The binder covered a largely helical surface of the target, an Sce7726 family protein, where leucine, valine, proline and phenylalanine side chains lay among charged residues and adjoining loops. All structures and binding changes described here were predicted computationally, and none was measured.

Target sequence: MRDRDVRQALHRKVLKEHHGDADTLVLDELGLRHGTCRVDIAVVNGYLHGYEIKSDADTLERLPSQVVTYGLVLDRATLVVGERHLAKAKPFLPAWWGIKVVTAGPRGGISFETAQPFAQNPTIDPLALAELLWRPEVVEILQEREAPPTLLRKPRGVLYKYLAETVELDELRPLIRQRLKARARWRGHRSPSSDAGSSTPTPTSTDSPL

Starting binder, a 69-residue minibinder: QTIEEIEELIIFYINNIQALIAEVIKEASREDSDDEESQIRYIKKLLIAILQIIKYLKELIKKLEEKKQ

Predicted starting complex, target first:
Amino acid sequence: MRDRDVRQALHRKVLKEHHGDADTLVLDELGLRHGTCRVDIAVVNGYLHGYEIKSDADTLERLPSQVVTYGLVLDRATLVVGERHLAKAKPFLPAWWGIKVVTAGPRGGISFETAQPFAQNPTIDPLALAELLWRPEVVEILQEREAPPTLLRKPRGVLYKYLAETVELDELRPLIRQRLKARARWRGHRSPSSDAGSSTPTPTSTDSPL
Amino acid sequence: QTIEEIEELIIFYINNIQALIAEVIKEASREDSDDEESQIRYIKKLLIAILQIIKYLKELIKKLEEKKQ
Repeated sequence: MRDRDVRQALHRKVLKEHHGDADTLVLDELGLRHGTCRVDIAVVNGYLHGYEIKSDADTLERLPSQVVTYGLVLDRATLVVGERHLAKAKPFLPAWWGIKVVTAGPRGGISFETAQPFAQNPTIDPLALAELLWRPEVVEILQEREAPPTLLRKPRGVLYKYLAETVELDELRPLIRQRLKARARWRGHRSPSSDAGSSTPTPTSTDSPL
Repeated sequence: QTIEEIEELIIFYINNIQALIAEVIKEASREDSDDEESQIRYIKKLLIAILQIIKYLKELIKKLEEKKQ
């Protein structure tokens, strides 16, 4: 059972309602820590929820560092794991991680069983969360919040720190999610089959024959 | 839980510690000067994860010694 097949089945079965929800964005390969770590699937709605896939064919060598990195910024995390790996993976997971066990049936169908429900990550790092923003995005947020103009010319690290120190976490979290959703609309990542009769949502861009 | 299964788990945890140490070295070698504080905090969390795995490893070694007696 290959990781690609598990990913496709996860989108089709577990994440089906998310794909149909206009207020929810589903992303593949969300980059964290300057692109050095990538979440297999991110679901962006009232929460930032990451899904990590470790099929039976995968190794768990990187799982401990992924748990550290995801714990800095995600509201929720779910490990999607093959039966072979479940016992080995579980000690690495904080209690707030969800666990779904993936199995292949006799006819090759892929099914998922929830072994542990997810909960809210209690240890989000506000600075790490702010660092998910691109510089233009953090500048835009700070302008909207009337930050001093001299601040806006400083290096990114100063801007991230200012934002993380001056905005409560419960307010910062939705600001991040709003920007992630805005990026996806700009890129035009919409499934043609899910949106019959609608045009590409590119509010400021004209693409040839769209 | 057989002696062979415990020995396999010990090797597995050692490999995870090695991977985490490699990540610490990679991060400590990064010349991104935008936020040294964030870099240090991340390295600290990786080190905490290493210590946690060492704890599990000690428990497995103790269990292995008990079974060999």

The binder presented two helices, with its connecting loop also reaching the target. All substitutions were made in the binder. Each mutant was built from and compared with the reference, the best design up to that point, which was initially the starting sequence.

I53K was computed to be strongly unfavorable. In the second helix, I53 had rested against target P64 and F92, and with lysine the complex could not be modelled reliably. Placing a charge against these nonpolar rings probably cost hydration without offering a compensating partner.

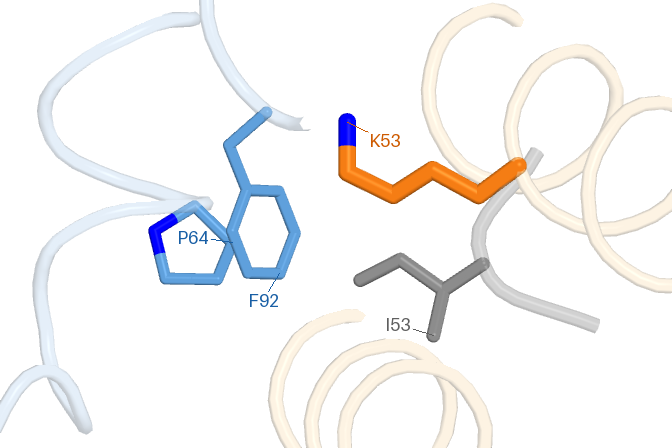
I53K beside target P64 and F92, with the old side chain gray, the new one orange and target residues blue, as in all close-ups. In every panel, a dashed line is a polar contact in that particular model; the text counts only contacts that most of the models share.

R30Y with L46A gave an unfavorable prediction. R30, in the loop, had only grazed target H34 and T36, whereas L46 in the second helix lay against target S65 and V68. The mutant's placement was uncertain. Shortening the leucine may have left a gap, although its effect was not separated from that of R30Y.

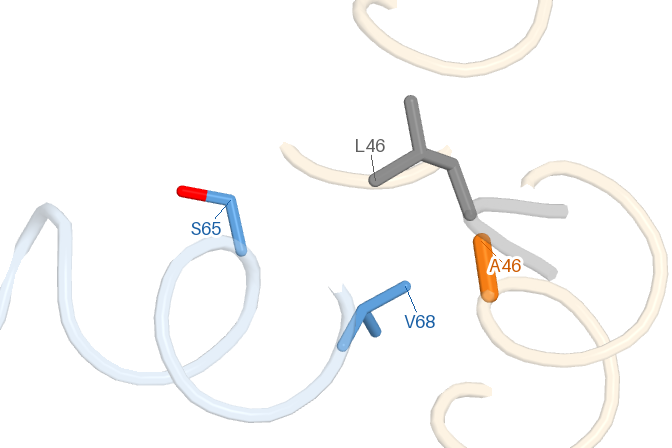
L46A with target S65 and V68.

For L20E with Y42S, the computed effect was strongly unfavorable. L20 in the first helix had covered target P64 and S65. Y42 in the second had contacted target R33, V68, T69 and L72 and hydrogen-bonded to T69. No dependable binding geometry emerged, plausibly because both substitutions replaced packing surface with polar groups.

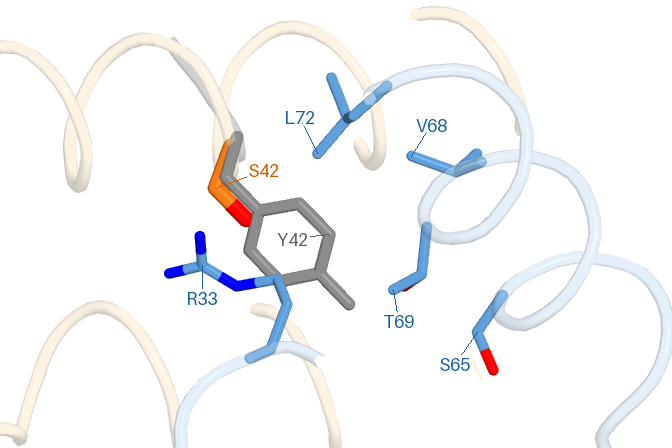
Y42S, overlaid on the reference pose, with target R33, S65, V68, T69 and L72.

K45Q was computed to be favorable and entered the reference. The second-helix lysine had lain against target V68 and L72, which glutamine only brushed. Binder R41 gained packing against target D125, while binder A19 lost contact with target E61. A neutral amide may have suited the edge of this nonpolar patch better than a charge.

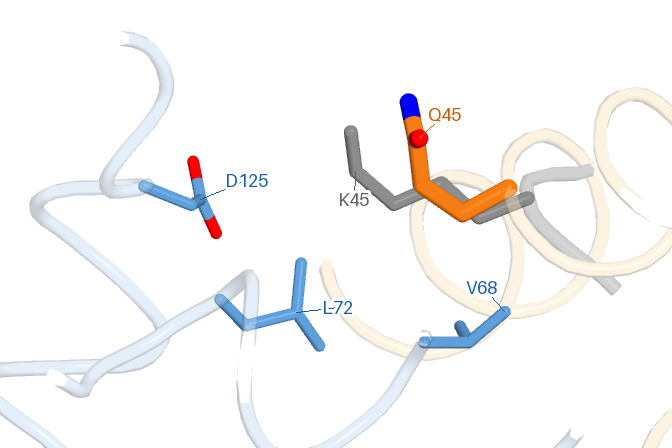
K45Q with target V68, L72 and D125.

E31N with D34Y left predicted binding essentially unchanged and was not kept. Loop position 31 made no persistent contact with either side chain. D34 had just reached target G157, whereas Y34 lay against target H34 and R156 and hydrogen-bonded to R156. These added contacts brought no net benefit.

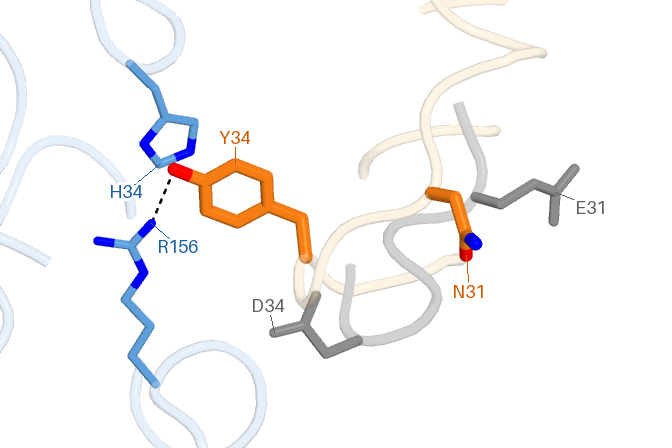
D34Y and E31N with target H34 and R156.

The pair E23L and E65K was computed to be highly unfavorable. In the reference, first-helix E23 formed a salt bridge with target R33, while binder E65, late in the second helix, had no lasting contact. The mutant could not be positioned with confidence. Leucine could not preserve the salt bridge, but that loss alone was not shown to be the cause.

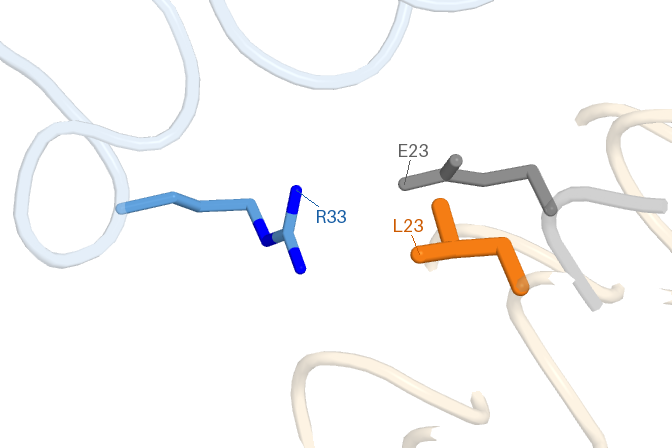
E23L, overlaid on the reference pose, with target R33.

E23K with D34Y was favorable in the calculation, and both were carried forward. K23 gave up the salt bridge with target R33 and lay against target S65, so the bridge was evidently dispensable in this combination. Y34 now hydrogen-bonded to target E131 and settled against target G157, while binder S38 lost its own bond to E131. Farther away, binder Y13 gained contact with target P91, and binder Q52 formed hydrogen bonds to the backbone of target P91 and L93. The benefit may have come from this wider adjustment and could not be assigned to either substitution alone.

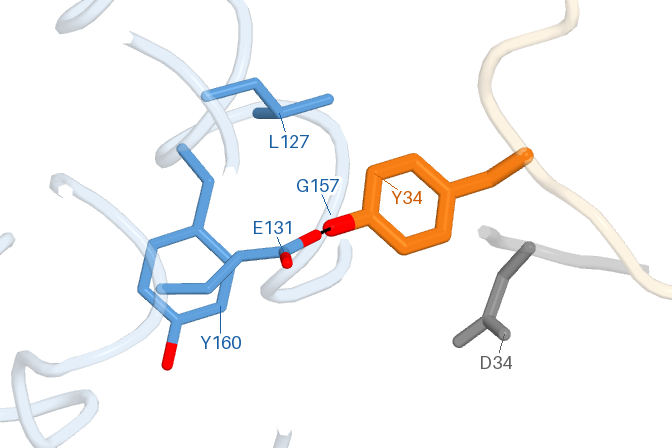
D34Y with target L127, E131, G157 and Y160.

Combining L9I and L46Y had a strongly unfavorable computed effect. First-helix L9 had lain along target K88, and L46 against target V68; the mutant had no well-defined placement. Isoleucine branches closer to the backbone and tyrosine is much bulkier than leucine, so either could have spoiled a close fit.

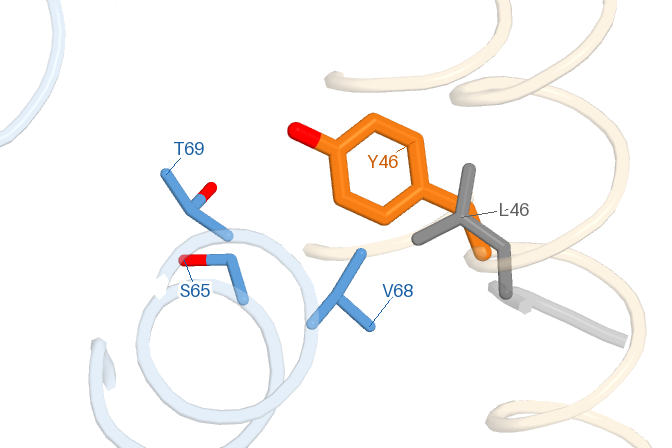
L46Y with target S65, V68 and T69.

N15K was computed to be favorable and was retained. Neither side chain at this first-helix position made sustained contact with the target. Elsewhere, binder Y34 gained contact with target L127, and binder E37 no longer sat close to the like charge of target E165. Any benefit therefore appeared to be indirect.

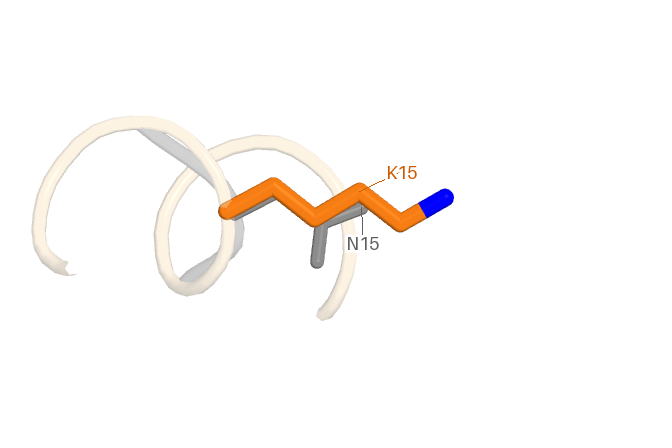
N15K, with no target residue near enough to be drawn.

Y56H was computed to be about neutral, and the reference stayed as it was. Histidine, like tyrosine, rested against target P91 from the second helix, suggesting that the smaller ring was sufficient for this contact.

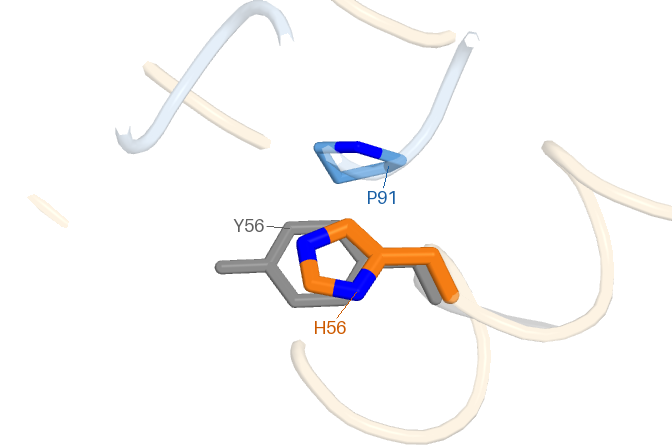
Y56H with target P91.

The prediction for I6L was strongly unfavorable. Neither residue, near the start of the first helix, maintained contact with the target, yet the binder adopted a different pose. Direct contacts did not explain the result; altered packing within the binder was one possibility.

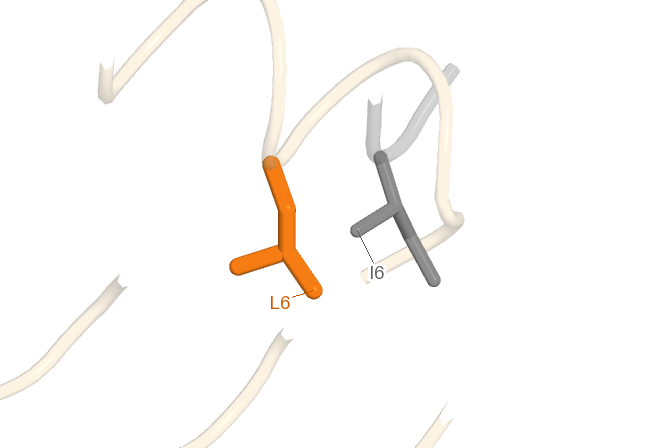
I6L, with the reference binder overlaid on the mutant's pose and no target residue near enough to be drawn.

L9D was computed to be very unfavorable. Leucine had lain against target K88, and the aspartate mutant yielded no trustworthy complex. Although aspartate might have been expected to pair with lysine, the result suggested that this position needed nonpolar contact, perhaps with the lysine's hydrocarbon stem. Aspartate is also poor at supporting a helix.

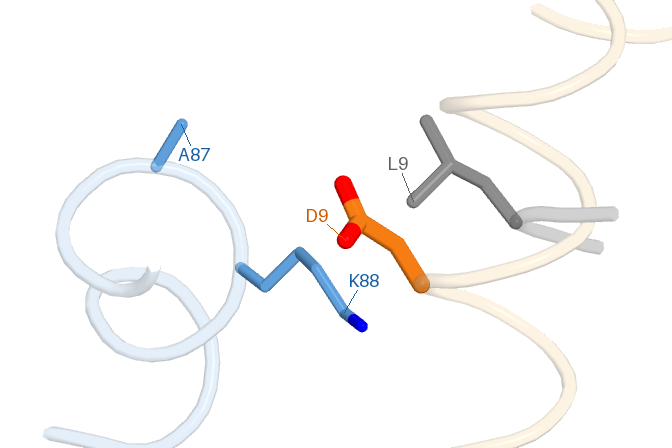
L9D, overlaid on the reference pose, with target A87 and K88.

F12W had an unfavorable computed effect. From the first helix, tryptophan contacted target L60, K88 and F92, just as phenylalanine had. The unchanged partners offered no explanation, though the larger ring may have fitted less well between them.

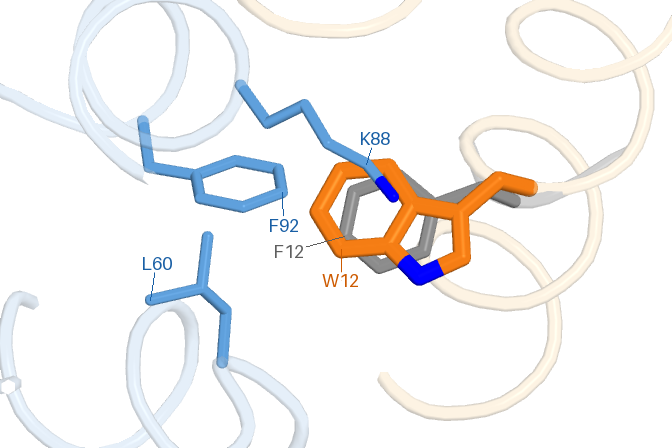
F12W with target L60, K88 and F92.

Together, S38Q and Q52M were computed to be strongly unfavorable. In the second helix, S38 had hydrogen-bonded to target D125 and touched target L127, while Q52 had bonded to the backbone of target P91 and L93. The mutant's binding mode was unresolved. Methionine could not reproduce the amide's hydrogen bonds, and glutamine may have been too long for the serine site, but the two effects were not distinguished.

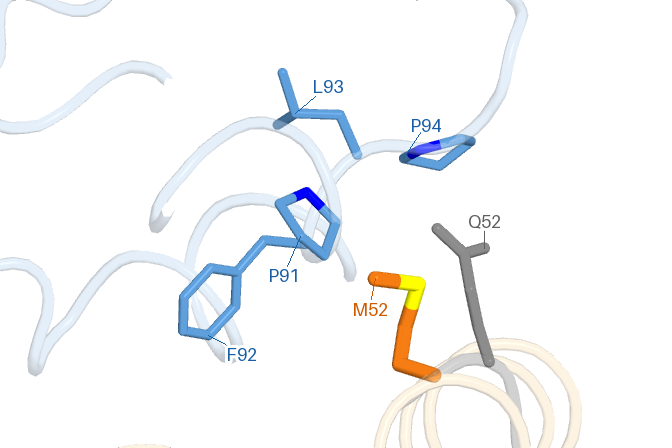
Q52M with target P91, F92, L93 and P94.

A strongly unfavorable result was computed for L20Q with R41K. L20 had covered target P64 and S65, and second-helix R41 had formed a salt bridge with target D125. No reliable arrangement was found for the mutant. As with L20E, a polar group may have been unsuited to the proline surface. Lysine kept the charge at position 41 but lacked arginine's reach and planar bonding group, which may also have mattered.

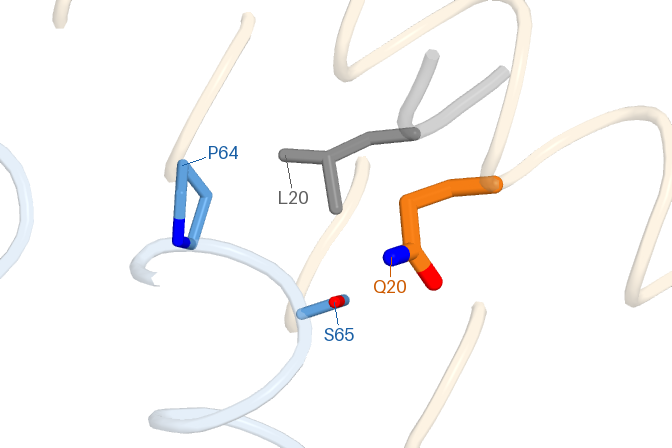
L20Q, overlaid on the reference pose, with target P64 and S65.

E37K with Y56H was computed to be favorable, and both joined the reference. Position 37, early in the second helix, had no stable contact before or after, and H56 preserved the contact with target P91. Because Y56H alone had been neutral in the same reference, the gain pointed to E37K, at least alongside histidine. Longer-range attraction to acidic target residues such as E165 was a possible explanation.

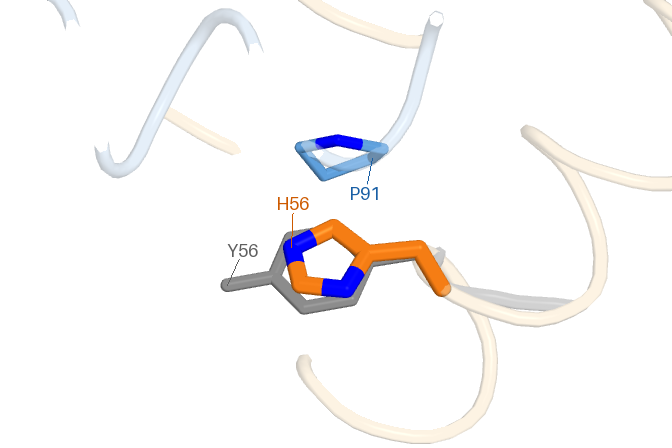
Y56H with target P91.

N16A with S29A also gave a favorable computed change and became the reference. N16 had contacted target P64 and F92, whereas A16 touched only F92. Position 29, at the end of the first helix, stayed clear of the target. Removing a polar amide from a nonpolar patch may have helped, as may alanine's helical preference at both positions; neither substitution was tested alone.

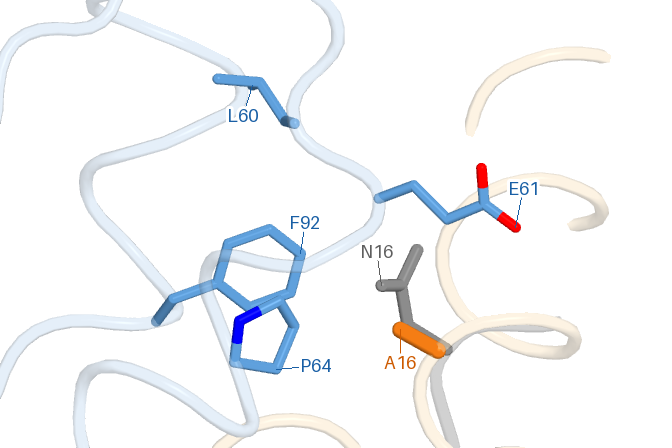
N16A with target L60, E61, P64 and F92.

R41G with Y42W was computed to be strongly unfavorable. Glycine abolished the salt bridge with target D125. Tryptophan kept the tyrosine's contacts with target V68 and L72 and extended to target R33 and T69. Binder E27 gained a salt bridge with target R33, while binder Q45 lost contact with target T123. The added contacts apparently did not offset the lost arginine or a glycine-weakened helix, although tryptophan itself may have been detrimental.

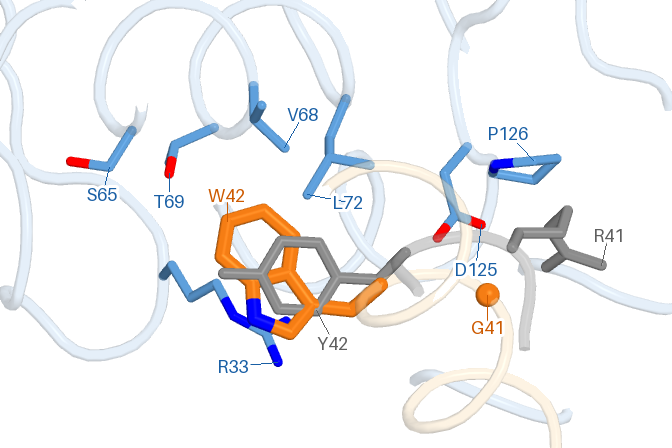
Y42W and R41G with target R33, S65, V68, T69, L72, D125 and P126.

The best design overall was the reference obtained with N16A and S29A, which also carried N15K, E23K, D34Y, E37K, K45Q and Y56H. Its interface was modelled with confidence, and its predicted binding was far more favorable than that of the starting binder.

Final binder: QTIEEIEELIIFYIKAIQALIAKVIKEAAREDSYDEKSQIRYIKQLLIAILQIIKHLKELIKKLEEKKQ

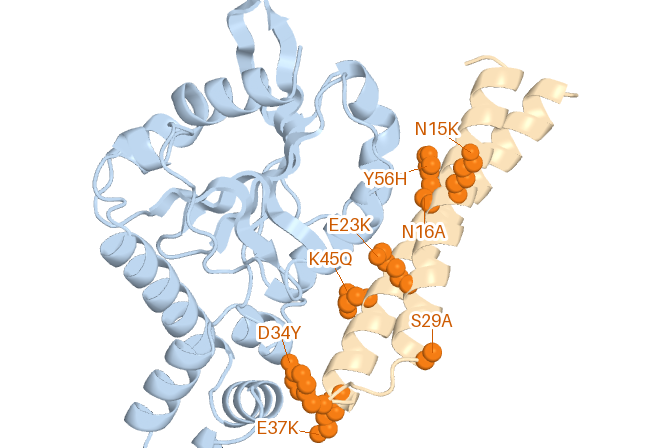
The whole final complex, with the target pale blue, the binder pale orange and side chains that differ from the start as orange spheres.

Overall, the predictions favored a closely fitted nonpolar center. Binder F12, Y13, A16 and I53 surrounded target F92, binder L9 lay along target K88, binder L20 covered target P64 and S65, and binder Y42 and L46 met target V68. Either tyrosine or histidine at position 56 served against target P91. Around this center, the favored design used binder Q52 to bond to the backbone of target P91 and L93, binder S38 and R41 to engage target D125, and binder Y34 to bond to target E131. It also had neutral glutamine at position 45 and lysines at 15, 23 and 37.

The clearest substitutions to avoid were aspartate at binder position 9, lysine at 53, tryptophan at 12 and leucine at 6, despite that position's lack of target contact. Paired substitutions argued less directly against polar residues at 20, size changes at 42 and 46, and replacement of S38, R41 or Q52. In these predictions, keeping the existing fit while adjusting polarity and charge fared better than simply adding contacts.